Editing a minibinder against a GTP-binding protein

The target is a GTP-binding protein, or a portion of one, with this sequence: MPANLPPQYFEAEKTCRLAKRPEEKIAALEEMLAIMPKHKGTDHLRAELRGRIAKLTQLATKKSGVHRASMAIEKEGAAQ

The starting minibinder has this sequence: HKKKKKAEEEEEAEEELGGEDARAFRAFRRIMARYYARRGFNFTREQLRRTAYFNLSLYPDDDDFDEFLARLGGLSADEVAAARRAFAVYRRRQ

This is the structural model for those sequences.
């Protein structure tokens, strides 16, 4: 049962790689998910793409601020 | 014009690599080919090249990339070293 992904999948892949903003990368990953067939054989690959979306979302949050400092402020700020 | 960038840019960048760096990218492509083949996809050589670059593009640092390699599983020490080299070369050229 050979299965290849259509050209549109690889176009979205390229869009993701060239995108500069996390939001654009995430949108491209969602397009890849929409194109990828949904059956048992693709469950793990689709989970991988979703994991990458989650990491990009987390990294965008981390880049916009020092989330560890925010977590620590509750401890240090209250002492002040 | 704009479409020529898709495959040609990746081919041109790979052609410019030295022997050790080129070997690292080929090893990483083989790792990717094995991973996708086990899941039913028989990508062409060009598709594997593009998918390998895609997978290198999503990780901001070595720790996240190492976690990715761990999720692939079954990599030898040589394969891990080659994948790490490919990642470093890719980031340098960004």
């Amino acid at each position: 049962m050979p299965a290849n992904l259509p050209p549109q999948y690889f176009e979205a892949e390229k869009t993701c790689r060239l995108a500069k903003r996390p939001e654009e990368k995430i949108a491209a990953l969602e397009e890849m998910l929409a194109i990828m067939p949904k059956h048992k054989g693709t469950d793990h690959l689709r989970a991988e793409l979703r994991g990458r979306i989650a990491k990009l979302t987390q990294l965008a949050t981390k880049k916009s601020g020092v989330h560890r400092a925010s977590m620590a402020i509750e401890k240090e700020g209250a002492a002040q | 014009h704009k479409k020529k960038k898709k495959a040609e840019e990746e081919e041109e960048a790979e052609e410019e690599l030295g022997g050790e760096d080129a070997r690292a990218f080929r090893a990483f492509r083989r790792i990717m080919a094995r991973y996708y083949a086990r899941r039913g996809f028989n990508f062409t050589r060009e598709q594997l090249r593009r998918t390998a670059y895609f997978n290198l593009s999503l990780y901001p640092d070595d720790d996240d990339f190492d976690e990715f390699l761990a999720r692939l599983g079954g990599l030898s020490a040589d394969e891990v070293a080659a994948a790490r080299r490919a990642f470093a070369v890719y980031r340098r050229r960004q």

All structures and binding effects described here are computed predictions, and none has been measured.

What happens when binder Phe43 changes to Val and Gln47 to Leu? Phe43, in a loop, rests against target Leu5 and Phe10, while Gln47 in helix 3 also meets Phe10.

Result: Predicted binding is weaker, and the starting design remains the current lead. Leu47 still meets target Phe10, but Val43 has no lasting contact. Valine may be too short to reach this hydrophobic patch, though either edit could contribute.

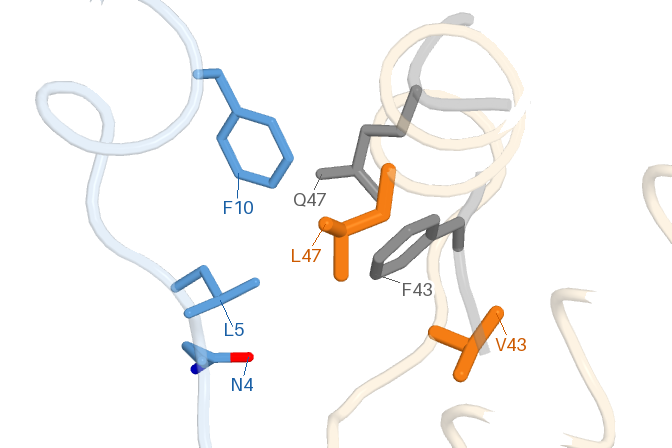
Phe43 to Val and Gln47 to Leu near target Asn4, Leu5 and Phe10, with old side chains gray, new ones orange and target residues blue. Throughout, dashed lines are the polar contacts of just the one model drawn; the discussion ignores those that don't recur across predictions.

What does Lys6 to Ser do? This lysine in binder helix 1 has no regular contact with the target.

Result: Predicted binding is essentially unchanged, and the edit is not kept. Ser6 also stays clear of the target, which probably explains the indifference.

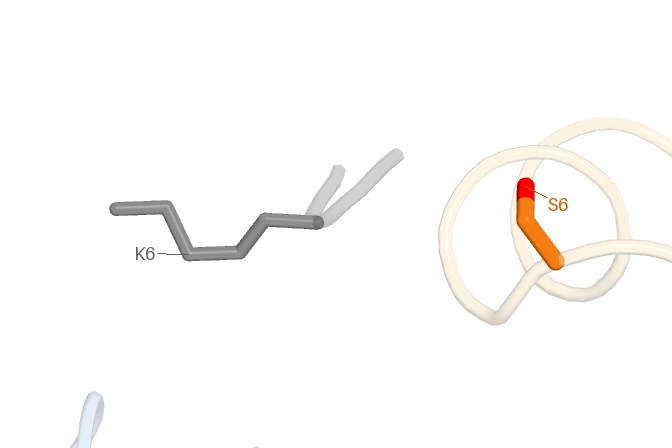
Lys6 to Ser, with the old binder overlaid on the new pose and no target residue near enough to draw.

How does a variant with Phe41 to Met, Thr51 to Arg and Leu58 to Tyr fare? Loop residue Phe41 nestles among target Ala3, Asn4, Leu5, Thr42 and Leu45. In helix 3, Thr51 hydrogen-bonds to target Glu13, and Leu58 lies against target Arg52.

Result: The predicted loss is large, and the edits are dropped. The binder cannot be placed reliably on the target, so no new contacts can be described and no single edit blamed.

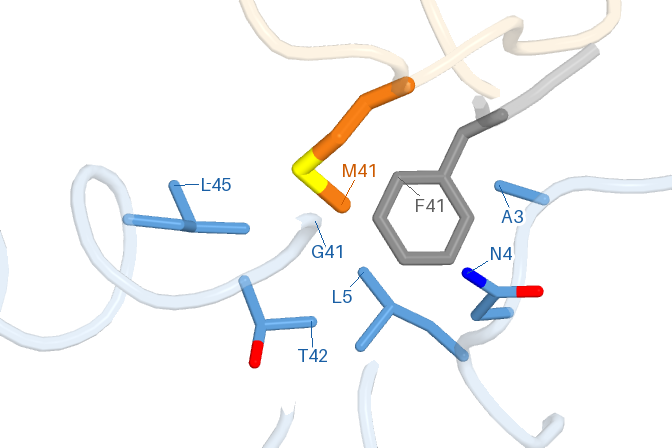
Phe41 to Met, shown with target Ala3, Asn4, Leu5, Thr42 and Leu45.

What follows from changing Asn55 to Tyr? The asparagine, in binder helix 3, makes no consistent contact with the target.

Result: This variant is predicted to bind more tightly and becomes the current lead. Tyr55 grazes target Leu45 and Glu48. Its larger ring may fill space that asparagine leaves open, although such light contacts are only a partial explanation.

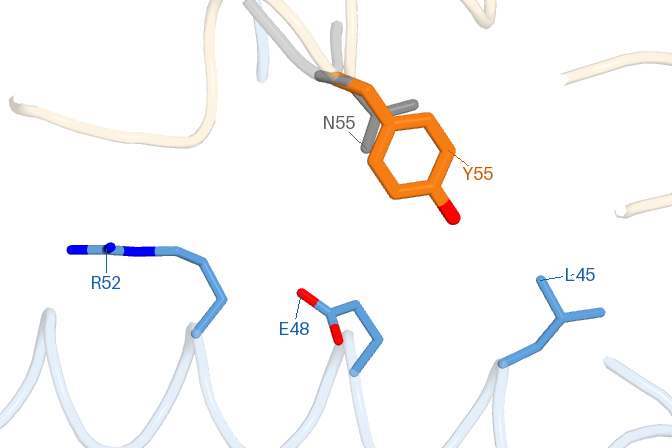
Asn55 to Tyr, shown with target Leu45, Glu48 and Arg52.

What about Phe43 to Tyr, Tyr53 to Trp and Pro60 to Glu together? Phe43 contacts target Leu5 and Phe10, Tyr53 in helix 3 leans on target Arg17, and loop residue Pro60 brushes target Arg52.

Result: Predicted binding is weaker, so the current lead stands. Trp53 retains the Arg17 contact and Glu60 skims target Arg52, Leu56 and Leu59, but Tyr43 disengages. Its hydroxyl may suit the hydrophobic patch poorly, though that edit is not tested alone.

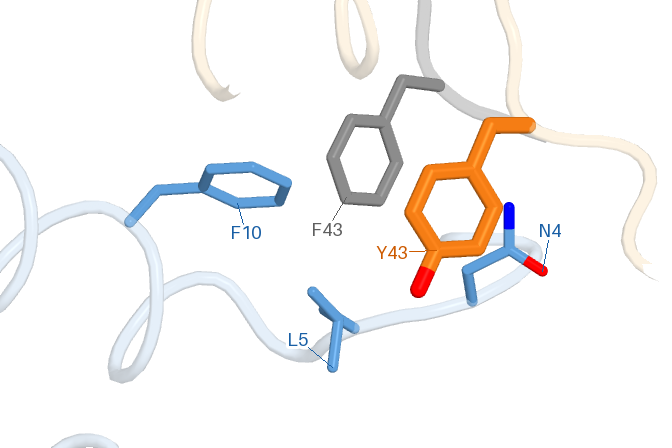
Phe43 to Tyr, shown with target Asn4, Leu5 and Phe10.

What is the effect of Tyr55 to Phe? The edit removes the hydroxyl from the binder ring that grazes target Leu45 and Glu48.

Result: There is little predicted change, and Tyr55 stays. Phe55 makes the same light contacts, suggesting that the ring matters more than the hydroxyl.

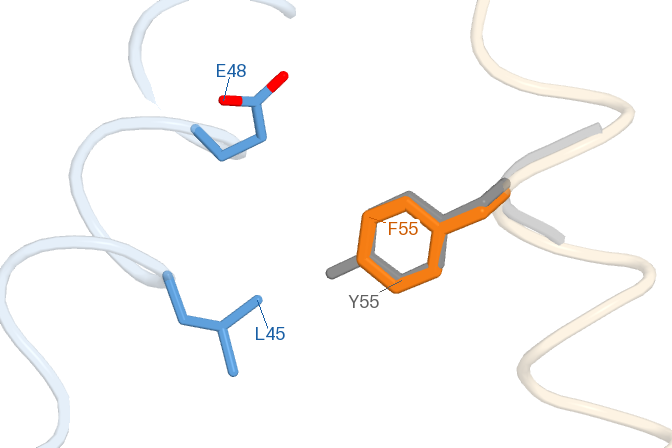
Tyr55 to Phe, shown with target Leu45 and Glu48.

How does the binder respond to Glu10 to Tyr with Phe41 to Pro? Glu10 in helix 1 forms a salt bridge with target Arg17. In the current lead, Phe41 touches target Leu5, Pro37, Thr42 and Leu45.

Result: A large predicted loss rules out the pair. Tyr10 finds no stable partner, and Pro41 meets only target Gly41. Binder Asn42 also loses a backbone hydrogen bond to target Asn4. The missing charge pair, the missing ring and proline's constraint on the loop could all contribute.

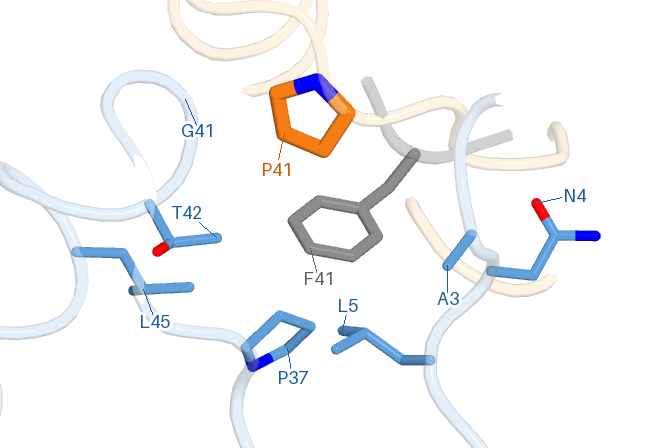
Phe41 to Pro, shown with target Leu5, Pro37, Gly41, Thr42 and Leu45.

What happens with Gly40 to Glu and Phe41 to Met in the binder loop? Gly40 shares a backbone hydrogen bond with target Ala3, while Phe41 sits among target Leu5, Pro37, Thr42 and Leu45.

Result: The variant is predicted to bind more weakly and is set aside. Glu40 preserves the backbone bond, but Met41 holds only target Leu5. Flexible methionine seems a poor substitute for a broad ring, although replacing glycine may also strain the loop.

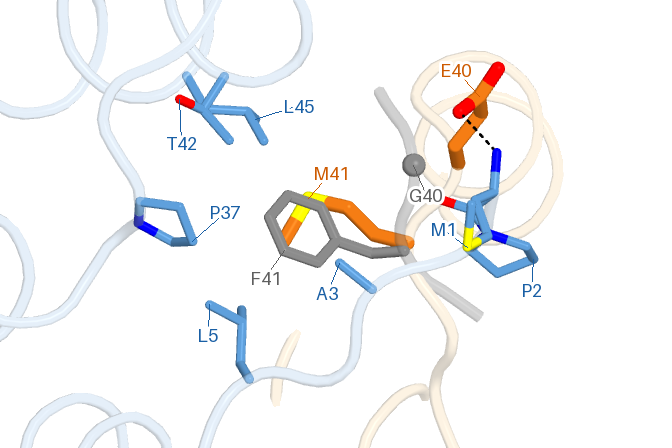
Gly40 to Glu and Phe41 to Met, shown with target Ala3, Leu5, Pro37, Thr42 and Leu45.

What comes of Tyr53 to Leu with Asp64 to Glu? Tyr53 lies against target Arg17, and Asp64 in helix 4 forms a salt bridge with target Arg52.

Result: Predicted binding is stronger, and both edits enter the current lead. Leu53 maintains the Arg17 contact, while Glu64 pairs with both target Arg52 and Lys55. Glutamate's extra reach is a plausible cause, but the two edits are not separated.

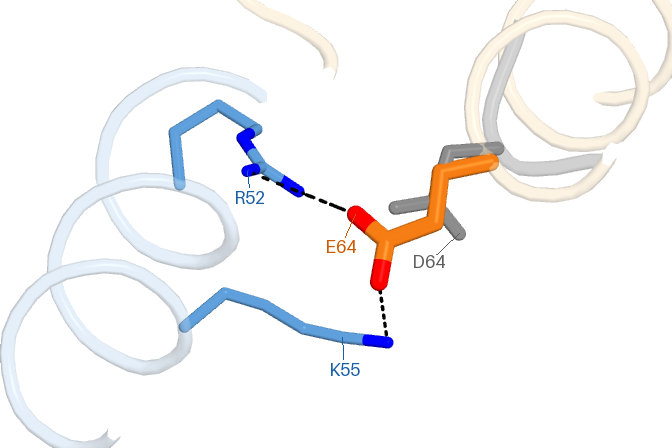
Asp64 to Glu, shown with target Arg52 and Lys55.

How do Arg39 to Trp, Phe43 to Arg and Arg71 to Phe work together? Arg39 in helix 2 contacts target Gly41 and Leu45, and Phe43 covers target Leu5 and Phe10. Arg71 in helix 4 has a salt bridge to target Glu48.

Result: Predicted binding is much weaker, and none is kept. Trp39 retains only target Leu45, and Arg43 only target Phe10. Phe71 lies against target His44 and Glu48 but cannot form a salt bridge. Binder Tyr35 and Phe41 both lose target Leu45, so crowding by tryptophan may add to the cost of the charge changes.

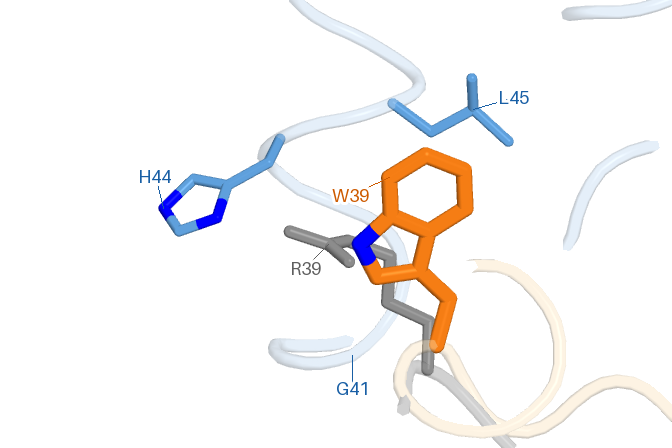
Arg39 to Trp, shown with target Gly41, His44 and Leu45.

How do Lys4 to Arg, Arg39 to Gly and Phe43 to Leu work together? Lys4 in helix 1 has no lasting target contact, Arg39 meets target Gly41 and Leu45, and Phe43 meets target Leu5 and Phe10.

Result: A predicted gain makes this the current lead. Arg4 brushes target Lys14, Leu43 keeps target Phe10, and Gly39 lightly contacts target His39, Gly41, Thr42, His44 and Leu45. Nearby, binder Tyr35 gains a backbone hydrogen bond with target His44, while binder Tyr36 reaches target Leu5 and hydrogen-bonds to target Tyr9. Removing the long arginine may let helix 2 settle closer, though that edit is not isolated.

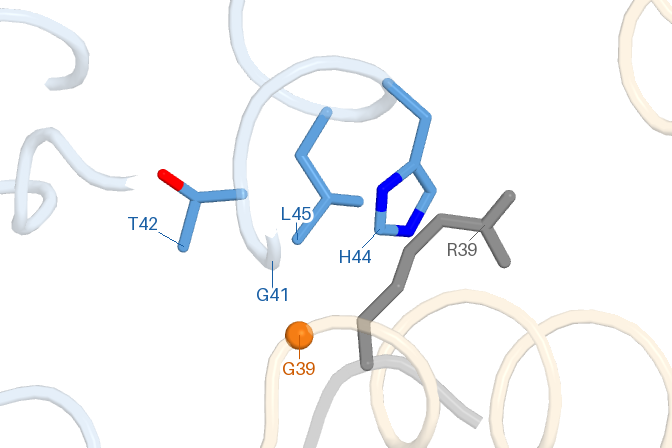
Arg39 to Gly, shown with target Gly41, Thr42, His44 and Leu45.

What does Gln47 to Asn do? The edit shortens a helix 3 side chain that rests on target Phe10.

Result: Predicted binding holds about level, and Gln47 stays. Asn47 still reaches Phe10, so either amide length appears adequate.

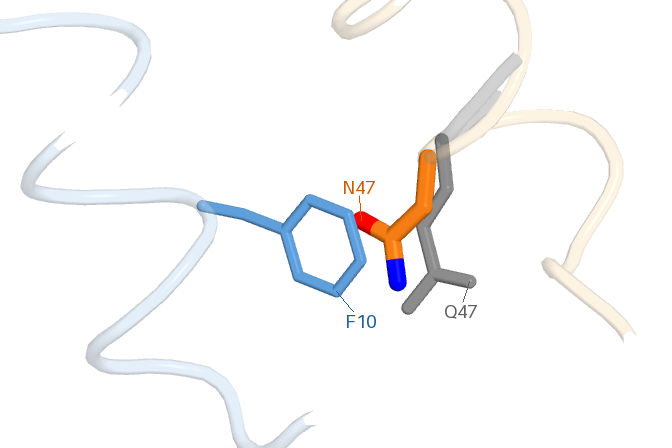
Gln47 to Asn, shown with target Phe10.

What is the effect of Tyr55 to His? In the current lead, this binder tyrosine lightly contacts target Leu45, Glu48 and Leu49.

Result: The edit brings a predicted loss and is discarded. His55 makes no sustained contact, and binder Tyr36 loses its hold on target Tyr9. Histidine is smaller and more polar than tyrosine or phenylalanine, so, like asparagine, it may fit poorly beside the target leucines.

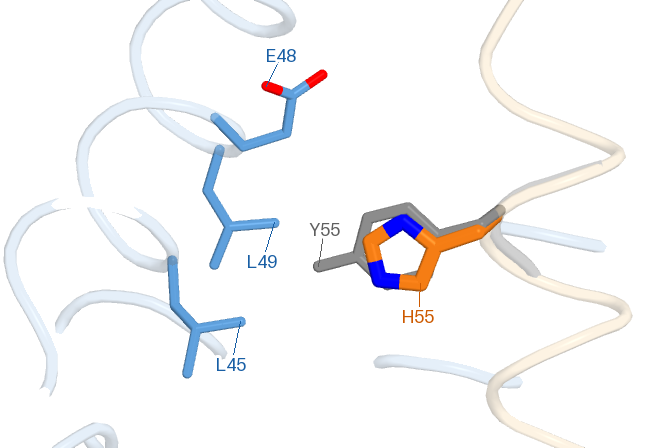
Tyr55 to His, shown with target Leu45, Glu48 and Leu49.

What follows from Phe41 to Ala? The binder ring currently touches target Asn4, Leu5, Pro37, Thr42 and Leu45.

Result: The variant is predicted to bind far more weakly, so Phe41 stays. Ala41 reaches only target Leu5, and the hydrogen bond from binder Tyr35 and the contact from binder Arg38 to target His44 disappear. This single edit points to Phe41 as an anchor, probably because its ring spans a hollow that a methyl group cannot fill.

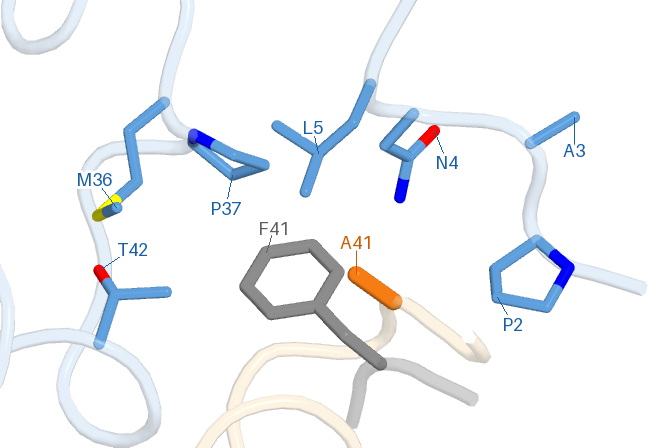
Phe41 to Ala, shown with target Asn4, Leu5, Met36, Pro37 and Thr42.

What about Arg38 to Glu, Phe41 to Val and Arg71 to Phe? Arg38 in helix 2 leans on target His44, Phe41 occupies the hollow around target Leu5 and Leu45, and Arg71 pairs with target Glu48.

Result: The predicted loss is large, and the current lead is retained. Glu38 only skims target Gly41, Val41 holds only target Leu5, and Phe71 trades the salt bridge for contact with target His44 and Glu48. The shrunken anchor fits the alanine result, but all three edits may share the cost.

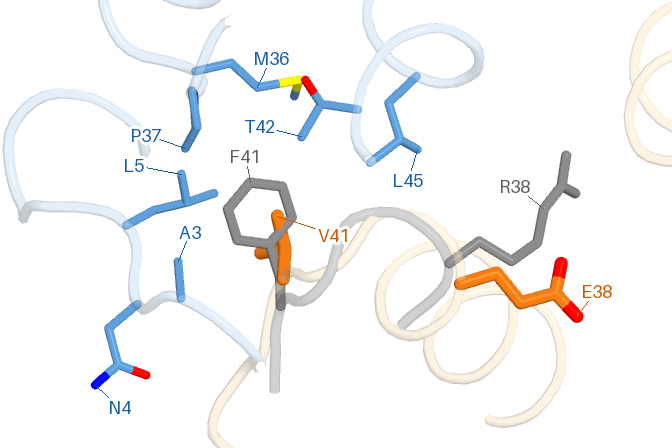
Arg38 to Glu and Phe41 to Val, shown with target Asn4, Leu5, Pro37, Thr42 and Leu45.

What happens with Leu43 to Phe, which restores the binder's starting residue? Leu43 contacts target Phe10.

Result: Predicted binding is about the same, and Leu43 stays. Phe43 adds target Leu5, while binder Tyr36 loses its packing against target Leu5 and Tyr9, perhaps an even trade. The earlier predicted gain involving Leu43 therefore probably owes more to Gly39 or Arg4.

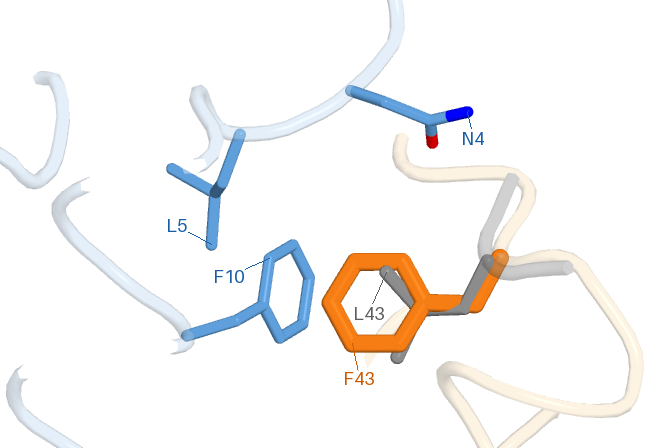
Leu43 to Phe, shown with target Asn4, Leu5 and Phe10.

What comes of Ser57 to Leu with Leu58 to Gln in helix 3? Ser57 touches target Arg17, while Leu58 lies along target Arg52 and shares a backbone hydrogen bond with it.

Result: Predicted binding is much weaker, and neither edit is kept. Both new residues preserve those contacts, although binder Tyr35 loses its backbone bond with target His44. The contacts do not readily explain so large a loss. Added bulk at 57 or added polarity at 58 might be responsible.

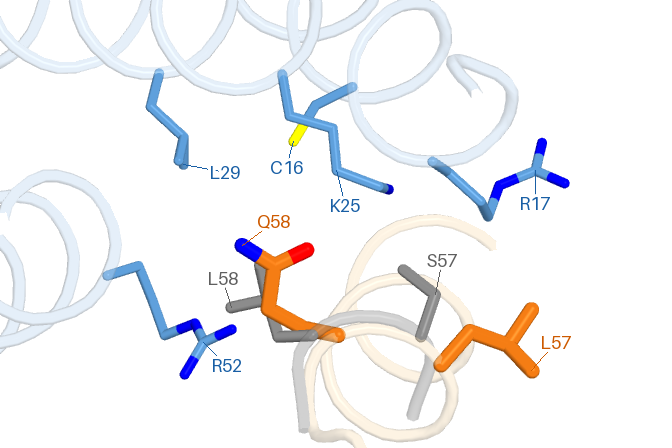
Ser57 to Leu and Leu58 to Gln, shown with target Cys16, Arg17, Lys25, Leu29 and Arg52.

What does Arg71 to Met do? This arginine in binder helix 4 forms a salt bridge with target Glu48.

Result: There is a large predicted loss, so Arg71 stays. Met71 still touches Glu48 but carries no charge. Binder Gly39 gains backbone hydrogen bonds, while several contacts with target His44 and Leu45 disappear. Both Phe71 variants also fare poorly, consistent with a need for positive charge here.

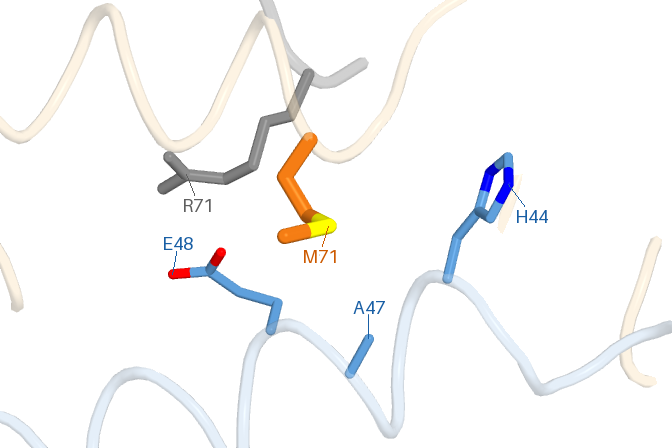
Arg71 to Met, shown with target His44, Ala47 and Glu48.

The best design overall carries Lys4 to Arg, Arg39 to Gly, Phe43 to Leu, Tyr53 to Leu, Asn55 to Tyr and Asp64 to Glu. It is predicted to bind far more tightly than the starting design, with a confidently modelled interface.

Its sequence is: HKKRKKAEEEEEAEEELGGEDARAFRAFRRIMARYYARGGFNLTREQLRRTALFYLSLYPDDDEFDEFLARLGGLSADEVAAARRAFAVYRRRQ

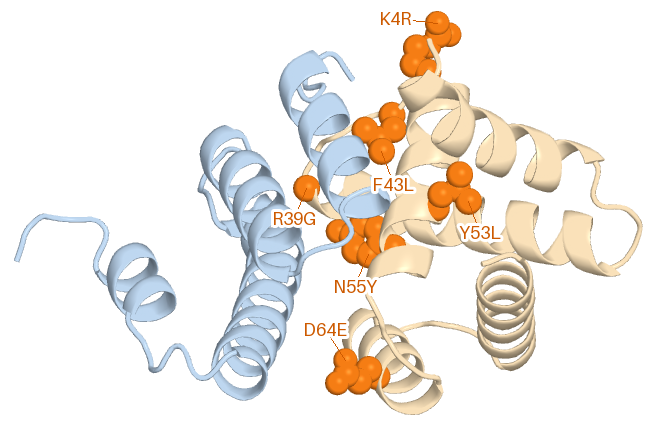
The whole final complex, with the target pale blue, the binder pale orange and side chains that differ from the start as orange spheres.

What does this target want from a binder? The predictions most clearly favor phenylalanine at binder position 41, among target Leu5, Pro37, Thr42 and Leu45, and arginine at 71, opposite target Glu48. They also favor tyrosine or phenylalanine at 55 and accept leucine or phenylalanine at 43, against target Phe10. With less certainty, because the edits come in groups, they favor glycine at 39, leucine at 53 and a glutamate at 64 that reaches target Arg52 and Lys55.

The modelled interface also includes binder residues that are never edited. Tyr35 and Tyr36 hydrogen-bond to target His44 and Tyr9 respectively, Thr51 bonds to target Glu13, and Phe54 covers a patch including target Cys16, Leu29, Met32 and Leu49.

The predictions argue against shrinking binder Phe41, removing the charge at 71, or placing a smaller polar residue at 55. Grouped edits also suggest avoiding methionine at 41, tryptophan at 39, valine, tyrosine or arginine at 43, and leucine at 57 paired with glutamine at 58.